Tuning a minibinder against a GNAT family N-acetyltransferase

The target is a GNAT family N-acetyltransferase from Hyphomicrobiales.

Target sequence: MQVDFLPFTHDNLLTLRRWFDDKELSNRLSFPDDTWFAYVTNGDTARCWMAYRSNEAIAEIQVDRDGELGYIELAVRPDLRGRGMGTAVLSAFLAGPGKAYLILDARIDPDNSVSLACFQRCGFEIRQLSDADGLVQVVRQQISRP

Starting binder sequence: MVRAIIYLPDEDKEYDVSALIVDSEEDPDIYAVFVFLGRIVFAFDVLKSKIYGVNVLPGYAYIYERGRVKKIDIKANVVLKDDILYVNIL

Predicted structure:
């Protein structure tokens, strides 16, 4: 599957906000408000992409850099959930823009077994079953570069 | 983008950073002001008429950490002078 990652735009913000009508997404993630948009488009530690397949937006990816770590968050368009789309997008991200991050760290609700399985299929390993906030920490370290 | 100097009293330290000053979509008399410090965004709504002499404004610090955001109430003096935004957190 060909997935293209483009820098996040204001039109993407409007699209992403419509996805938040979905209760699963809005219960798992914070609403993308104007402060968040300013942060991911103007701050120097965050990057955000919209993932596309055949000119159709299918997922949003954010990474917040903290030194050598990148805290990754993935939101799949709700109507595509449960079709392996998260795994496909995450795999494509790791082979593309994700190469910029030596270590990726995801924090996943313990009852979100679908997300946990998605990250584990892509080579993330559990480092903590419960962090200080009660989340599962999964981590992937990039294999050394040539 | 505008240069900003933000003072954090708990650290007794100034940071030389960037800020974004934009028109508020909800109120034409307001600037929405965002100051970027690593994974923290300081956000204020500032009356355009008072940005050169504002004493104390309420605002928020948004802390982006591990896929979450924490919102903390703050107060600051916010002043635009000689094209530099000065933010003195109280």
């Amino acid at each position: 599957m060909q997935v293209d990652f483009l820098p996040f735009t204001h039109d993407n913000l409007l699209t992403l906000r419509r996805w938040f009508d979905d209760k699963e997404l809005s219960n798992r993630l914070s609403f993308p408000d104007d402060t968040w948009f300013a942060y991911v488009t103007n701050g120097d530690t965050a990057r955000c992409w919209m993932a596309y397949r055949s000119n159709e937006a299918i997922a949003e990816i954010q990474v917040d850099r903290d030194g050598e770590l990148g805290y990754i968050e993935l939101a799949v368009r709700p109507d595509l959930r449960g079709r392996g789309m998260g795994t496909a997008v995450l795999s494509a991200f790791l082979a593309g823009p994700g190469k910029a991050y030596l270590i990726l760290d995801a924090r996943i609700d313990p009852d979100n077994s679908v997300s946990l399985a998605c990250f584990q299929r892509c080579g993330f390993e559990i480092r903590q079953l419960s962090d200080a906030d009660g989340l599962v920490q999964v981590v992937r370290q990039q294999i050394s570069r040539p | 983008m505008v240069r900003a100097i933000i003072y954090l009293p708990d650290e007794d330290k100034e940071y030389d950073v960037s800020a974004l000053i934009v028109d508020s979509e909800e109120d034409p008399d307001i600037y929405a002001v965002f100051v970027f410090l690593g994974r923290i965004v300081f956000a204020f709504d500032v009356l355009k008429s008072k940005i050169y002499g504002v004493n104390v404004l309420p605002g928020y610090a948004y802390i982006y950490e591990r896929g979450r955001v924490k919102k903390i109430d703050i107060k600051a003096n916010v002043v635009l002078k000689d094209d530099i935004l000065y933010v003195n957190i109280l």

All structures and binding effects here are computed and would need confirming by experiment.

Modelling G38H/Y62L/R68M suggests much poorer binding than the starting design. No reliable bound structure emerges. In the starting binder, the backbone of G38 hydrogen-bonds to target T45, Y62 rests on target T35, and R68 lies against target L135. Glycine allows loop shapes that histidine finds difficult, but any of the three changes could be responsible.

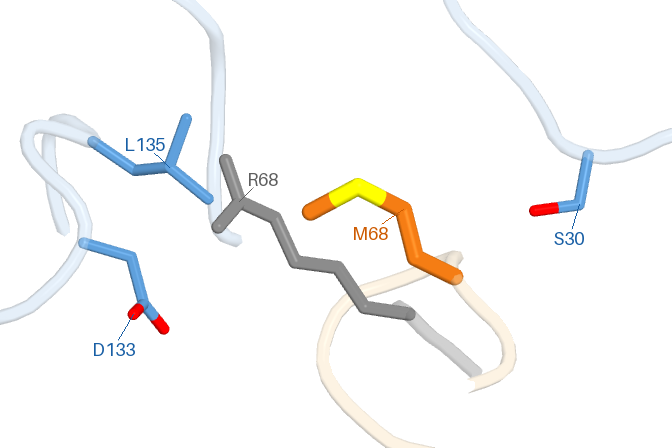
R68M near target S30, D133 and L135, laid onto the earlier pose, with the old side chain gray, the new one orange and target residues blue. Each close-up shows one of several predicted models, with close polar atoms joined by dashes; the text goes by what most predictions agree on, which may be fewer bonds.

With R39K/Y64K/R68F in place, the binder is expected to bind far worse, and its placement is again uncertain. Binder R39 originally forms a salt bridge with target D66, while binder Y64 lies against target W36 and Y39 and hydrogen-bonds to the W36 backbone. A charged, flexible lysine is plausibly a poor substitute for a ring in that aromatic patch.

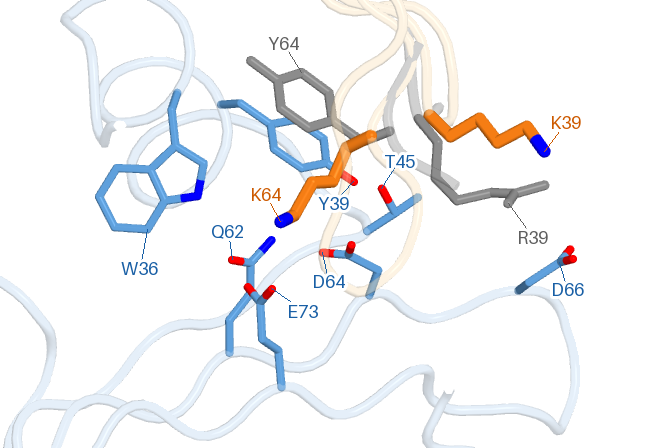
Y64K and R39K laid onto the earlier pose, near target W36, Y39, D64 and D66.

What S24D/F34Y/P58E/R66K does, in the model, is boost binding. Binder Y34 covers target T35 and A38 as phenylalanine did. Binder K66 stays against target Y71 and the like-charged R107, but lacks the arginine's salt bridge to target D133. Positions 24 and 58 make no lasting contact before or after, so the contacts do not explain the gain. All four changes carry forward in the best design so far.

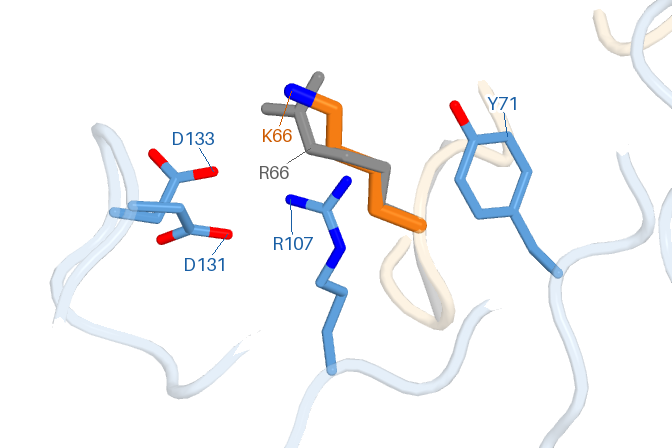
R66K beside target Y71, R107, D131 and D133.

For this binder, F36M/R39Q/Y62L is predicted to hinder binding severely. Binder M36 still meets target N42 and G43 but loses A38, and Q39 touches target D66 without the salt bridge. Binder L62 remains on target T35, which binder Y60 now also reaches. Losing both a broad ring and a charge pair probably outweighs that addition.

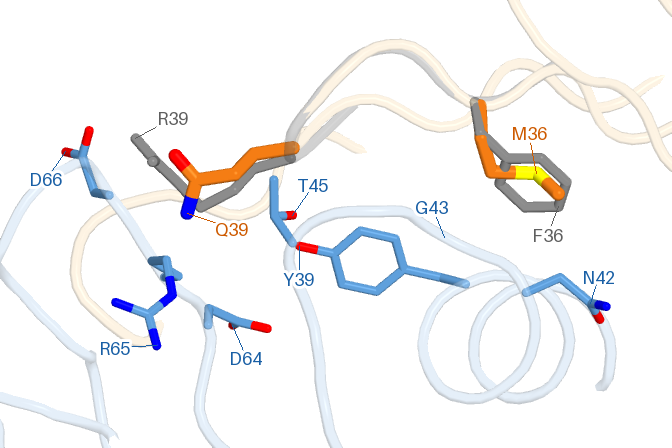
F36M and R39Q with target Y39, N42, G43 and D66.

L20M/Y34F/V41L/Y64I seems, by prediction, to diminish affinity greatly, leaving no dependable pose. Binder L20 only grazes the target, but Y34, V41 and Y64 together cover the target helix from T35 to Y39. Leucine may crowd the space valine fills, and isoleucine cannot offer tyrosine's flat face.

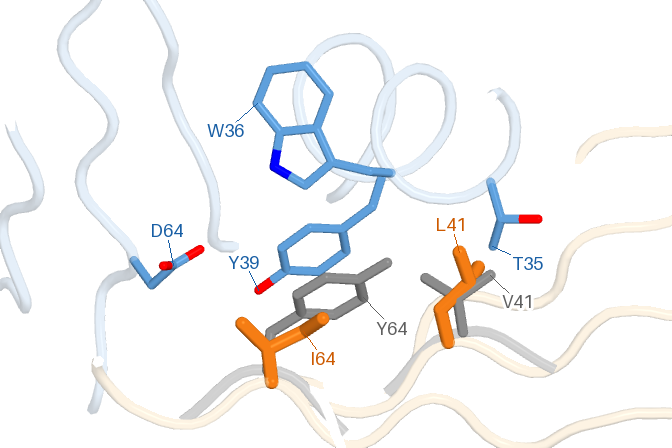
Y64I and V41L beside target T35, W36, Y39 and D64.

The L20N/R39V/Y64F variant is predicted to bind far less tightly than the best design so far. Binder N20 gains a hydrogen bond to target N42, binder E25 gains one to target H10, and F64 keeps a ring on target W36 and Y39 while adding T35. The short, neutral V39, however, loses the salt bridge to target D66, a likely contributor to the drop.

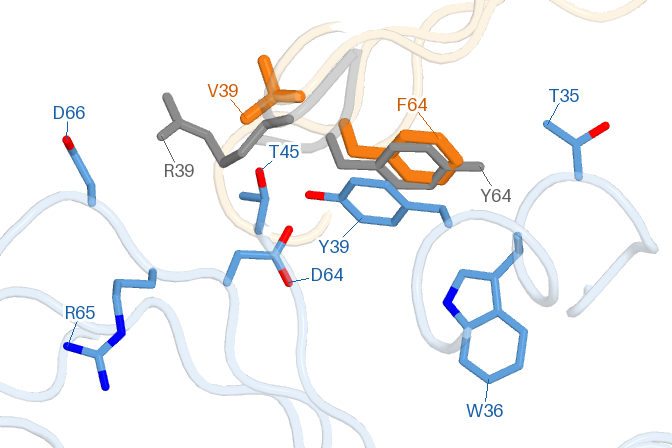
Y64F and R39V with target T35, W36, Y39 and D66.

Modelling M1I/L20I/F36L/Y62F points to much poorer binding. Binder I20 sits more fully on target A38 and N42, but I1 draws back from N42 and L36 no longer reaches target G43. Binder F62 stays on target T35. Binder G38 loses its hydrogen bond to target T45, while R39 gains one to the target's R65 backbone. Aliphatic side chains may cover this helix less well than the original ring at 36.

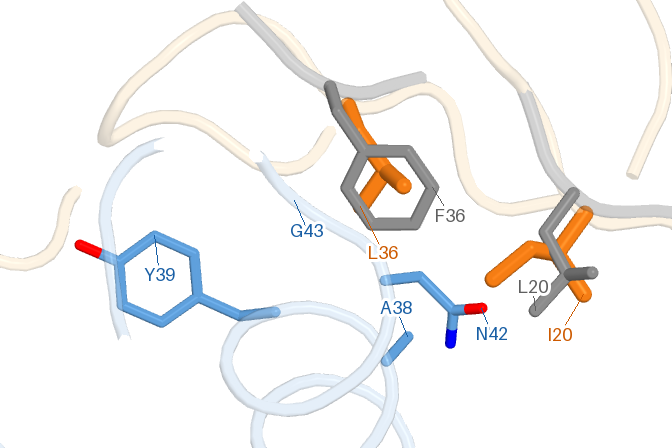
F36L and L20I against target A38, Y39, N42 and G43.

Carrying Y62F/Y64L/G67F, the binder plausibly binds worse, according to the model. Binder F67 fills space against target Y71, I72, E73, A106 and R107, and F62 extends to target W36 and Y39. Binder L64 keeps only target Y39, and M1 leaves target N42. Even with a new salt bridge from binder R39 to target D64, a wider footprint does not bring a better result.

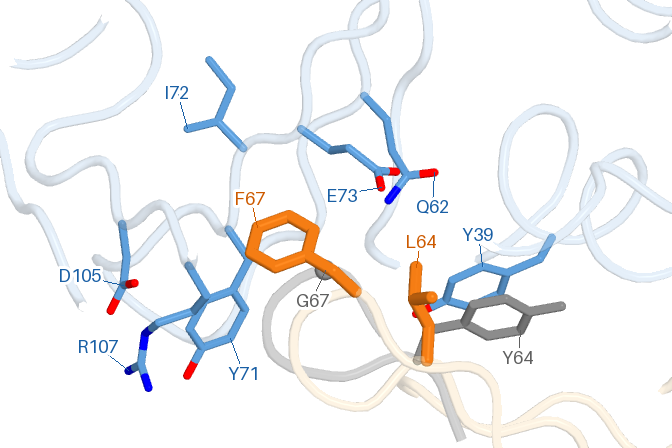
G67F and Y64L with target Y39, Y71, I72, E73 and R107.

The computed effect of M1G/Y60L/E65T is to boost binding. Binder G1 gives up methionine's contact with target N42, and neither position 60 nor 65 touches the target consistently before or after. The backbone hydrogen bond of binder G38 moves from target T45 to D44. The benefit may be indirect, through how the binder settles, but the contacts leave it unexplained. These three changes join the best design so far.

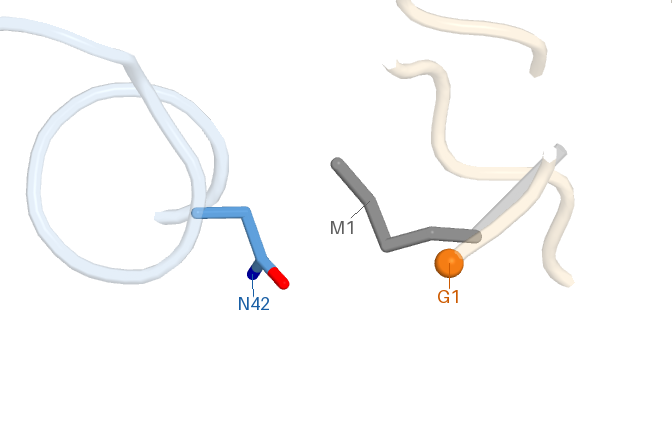
M1G beside target N42.

S18D/E25S/G38V/R39W is expected to hinder binding. Binder S25 replaces a repulsion with target D34 by a hydrogen bond, but D18 introduces a new repulsion near target D44. Binder V38 bonds through its backbone to target T45 instead of D44. Binder R39, which by now lies across target T45, D66 and Y71, becomes a tryptophan touching only D66. The added negative charge and narrower contact may cancel any relief at position 25.

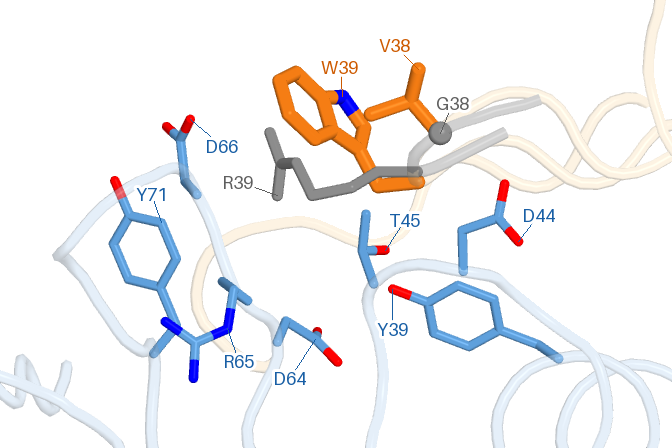
R39W and G38V with target D44, T45, D66 and Y71.

E25Q/R39T/V41L/Y64M appears to diminish predicted affinity sharply, and the model finds no convincing placement. Neutralising binder E25 should ease its repulsion with target D34. Yet threonine is probably too short to replace binder R39, and the other two changes disturb both V41 and Y64, which share the ring of target Y39.

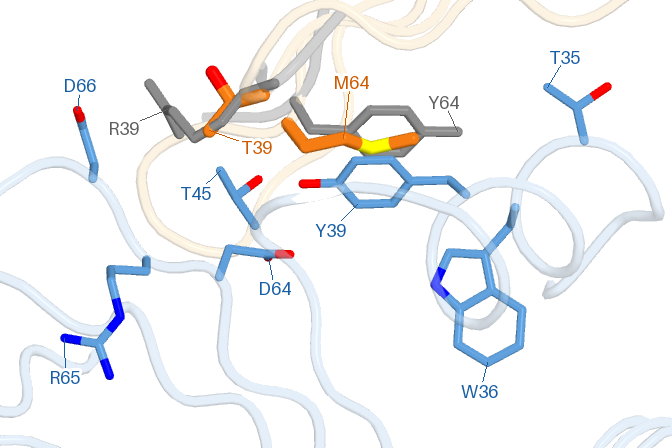
R39T and Y64M near target W36, Y39, T45 and D66.

The complex with the Y34F/F36R/L37S/K66D variant is computed to be far weaker than with the best design so far, and its geometry is uncertain. Aspartate at binder position 66 might seem a good partner for target R107, but the target's acidic D64, D131 and D133 are also nearby. Meanwhile, arginine at 36 puts a charge where a ring covered the uncharged target residues A38, N42 and G43.

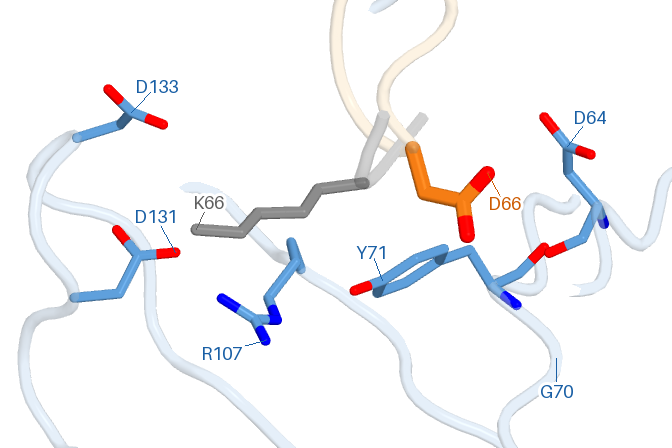
K66D laid onto the earlier pose, near target D64, Y71, R107, D131 and D133.

Modelling F36L/R39I/Y62W/R68Y suggests a large loss of binding, with no trustworthy pose. In the best design so far, binder R68 touches target L135 and forms a salt bridge with target D133. This variant removes both interface arginines from a binder facing several aspartates, which plausibly hurts, and it also resizes two side chains on the target helix.

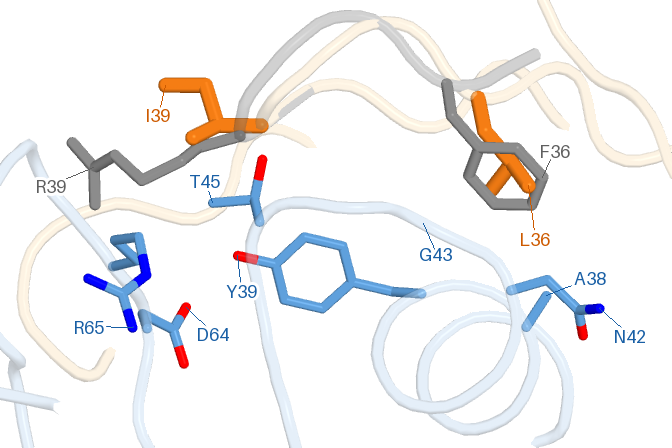
F36L and R39I near target A38, N42, G43, T45 and D64.

With Y34R/Y64M/R68K/K71R in place, the binder is expected to bind much worse. New polar contacts appear: binder R34 bonds to target T35, K68 to the target's N27 backbone, and R71 pairs with target D33. Binder M64 stays on target W36 and Y39. But position 68 abandons target D133 and L135, and binder R39 leaves target D66. The new bonds apparently cannot make up for the lost ones.

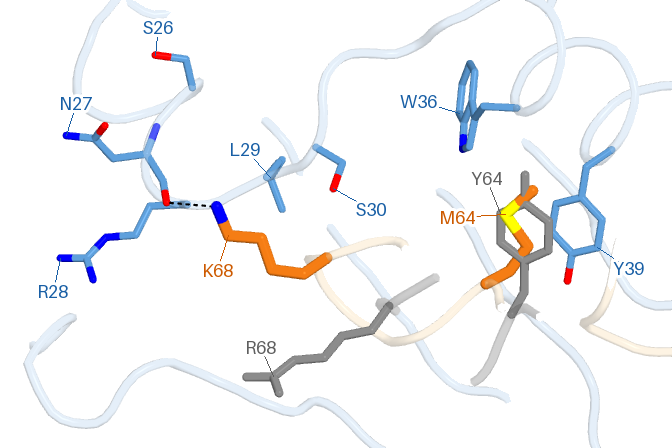
R68K and Y64M with target N27, S30, W36 and Y39.

What L20Q/G38A/Y62L/Y64P does is reduce predicted binding drastically, with no clear docking position. The binder loses two tyrosine rings from the target's T35, W36 and Y39 patch. Proline also lacks the backbone hydrogen that strand pairing uses, so it may distort the binder at position 64.

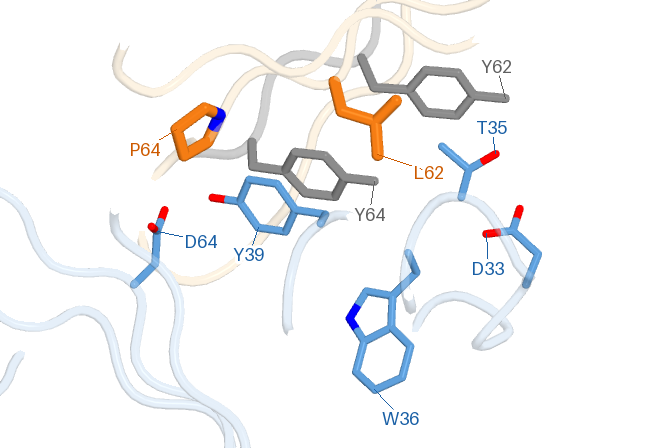
Y64P and Y62L near target D33, T35, W36 and Y39.

For this binder, S18D/V41A/Y64W/K66N hinders binding in the model. Binder W64 covers target T35, W36 and Y39, while the smaller A41 loses T35. Binder N66 removes the repulsion with target R107 and hydrogen-bonds to the backbone of target I72 and D105. Binder D18 makes no lasting contact, and R39 loses target D66. The local gains may come at the expense of the neighbouring loop's fit.

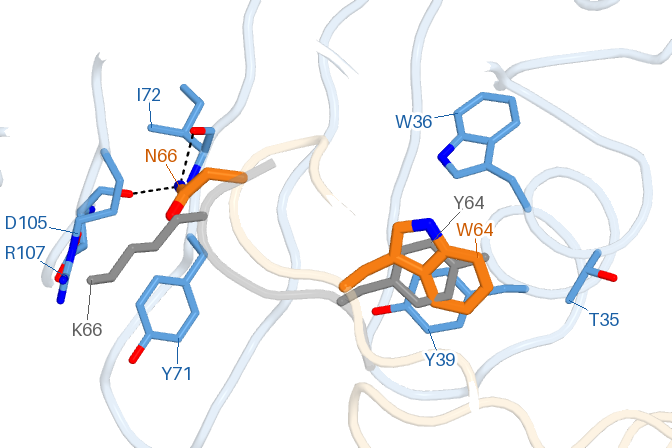
K66N and Y64W, with the old binder laid onto the new pose, near target W36, Y39, I72, D105 and R107.

S18P/L20M/E25D/V41I seems to diminish computed affinity greatly, and no reliable complex forms in the model. Binder S18 and L20 only brush the target, and aspartate at 25 keeps the charge that faces target D34. Proline may disrupt the binder strand, or isoleucine may overfill the space beside target T35 and Y39; this variant cannot separate the two.

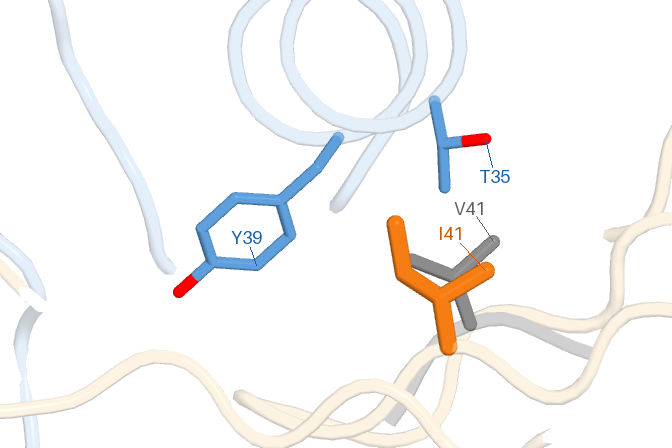
V41I beside target T35 and Y39.

The Y34M/K66T/R68E/K71A variant is predicted to hold the target far less tightly than the best design so far. Binder M34 loses target T35, T66 loses target Y71, and A71 is out of contact. Binder E68 leaves target D133 and L135, as might be expected when a salt bridge gives way to like charges. Binder R39 also slips off target D66.

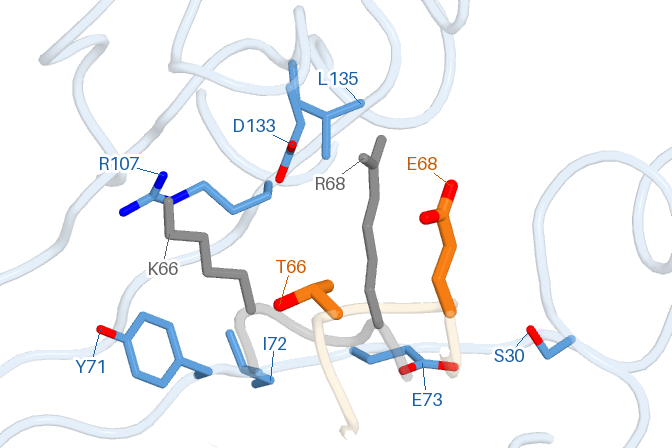
K66T and R68E with target S30, Y71, R107, D133 and L135.

Modelling Y34H/L37D/R39K indicates much poorer binding. Binder H34 keeps target T35 and A38 and adds a hydrogen bond to T35, but the binder as a whole shifts. Binder K39 touches only target D66, D37 makes no lasting contact, and G38 loses its bond to target D44. Aspartate may be unwelcome so near D44, and lysine may not reproduce arginine's broad contact.

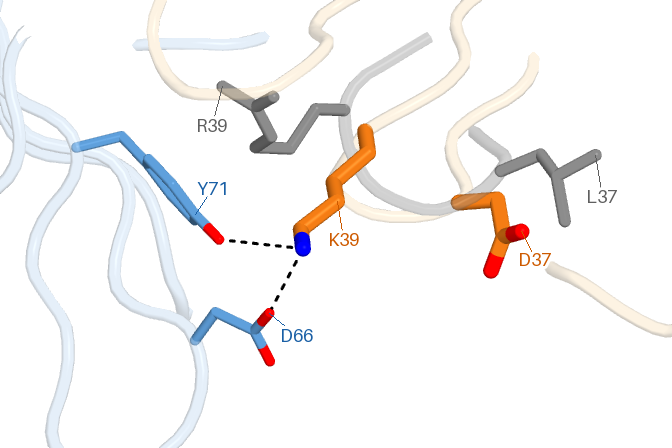
R39K and L37D, with the old binder laid onto the new pose, near target D66 and Y71.

The best design overall combines S24D/F34Y/P58E/R66K with M1G/Y60L/E65T. It has a confidently modelled interface and is predicted to bind far better than the starting design.

Final binder sequence: GVRAIIYLPDEDKEYDVSALIVDDEEDPDIYAVYVFLGRIVFAFDVLKSKIYGVNVLEGLAYIYTKGRVKKIDIKANVVLKDDILYVNIL

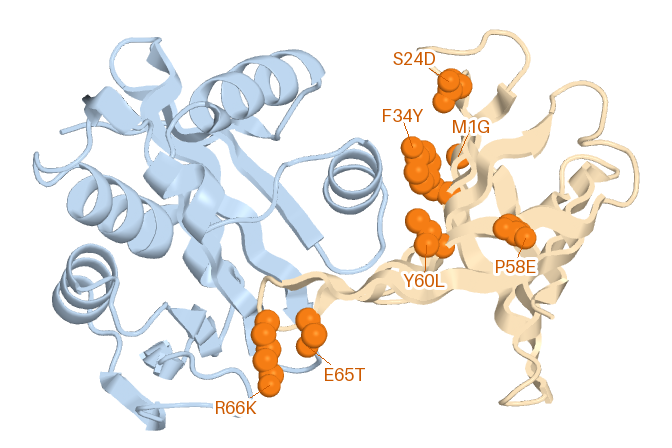
The whole final complex, with the target pale blue, the binder pale orange and side chains that differ from the start as orange spheres.

The predictions favor a largely aromatic binder face on the target helix from T35 to N42: Y34 on T35 and A38, F36 on A38, N42 and the adjoining G43, Y62 on T35, and Y64 on W36 and Y39. Among these rings, a compact valine suits binder position 41. In the binder loop, they favor glycine at 38, bonding through its backbone to target D44, and arginine at 39, spanning target T45, D66 and Y71. Binder R68 pairs with target D133, and lysine at 66 lies on target Y71 despite the nearby charge of R107.

They argue against replacing either arginine, trading rings for aliphatic or charged side chains, enlarging binder G38 or V41, putting proline into strands, and adding acidic residues near the target's aspartates. Because changes always came in groups, these preferences are inferences. Extra hydrogen bonds or wider contact are not enough by themselves: both predicted gains came from keeping the central contacts while making conservative swaps and changing peripheral positions.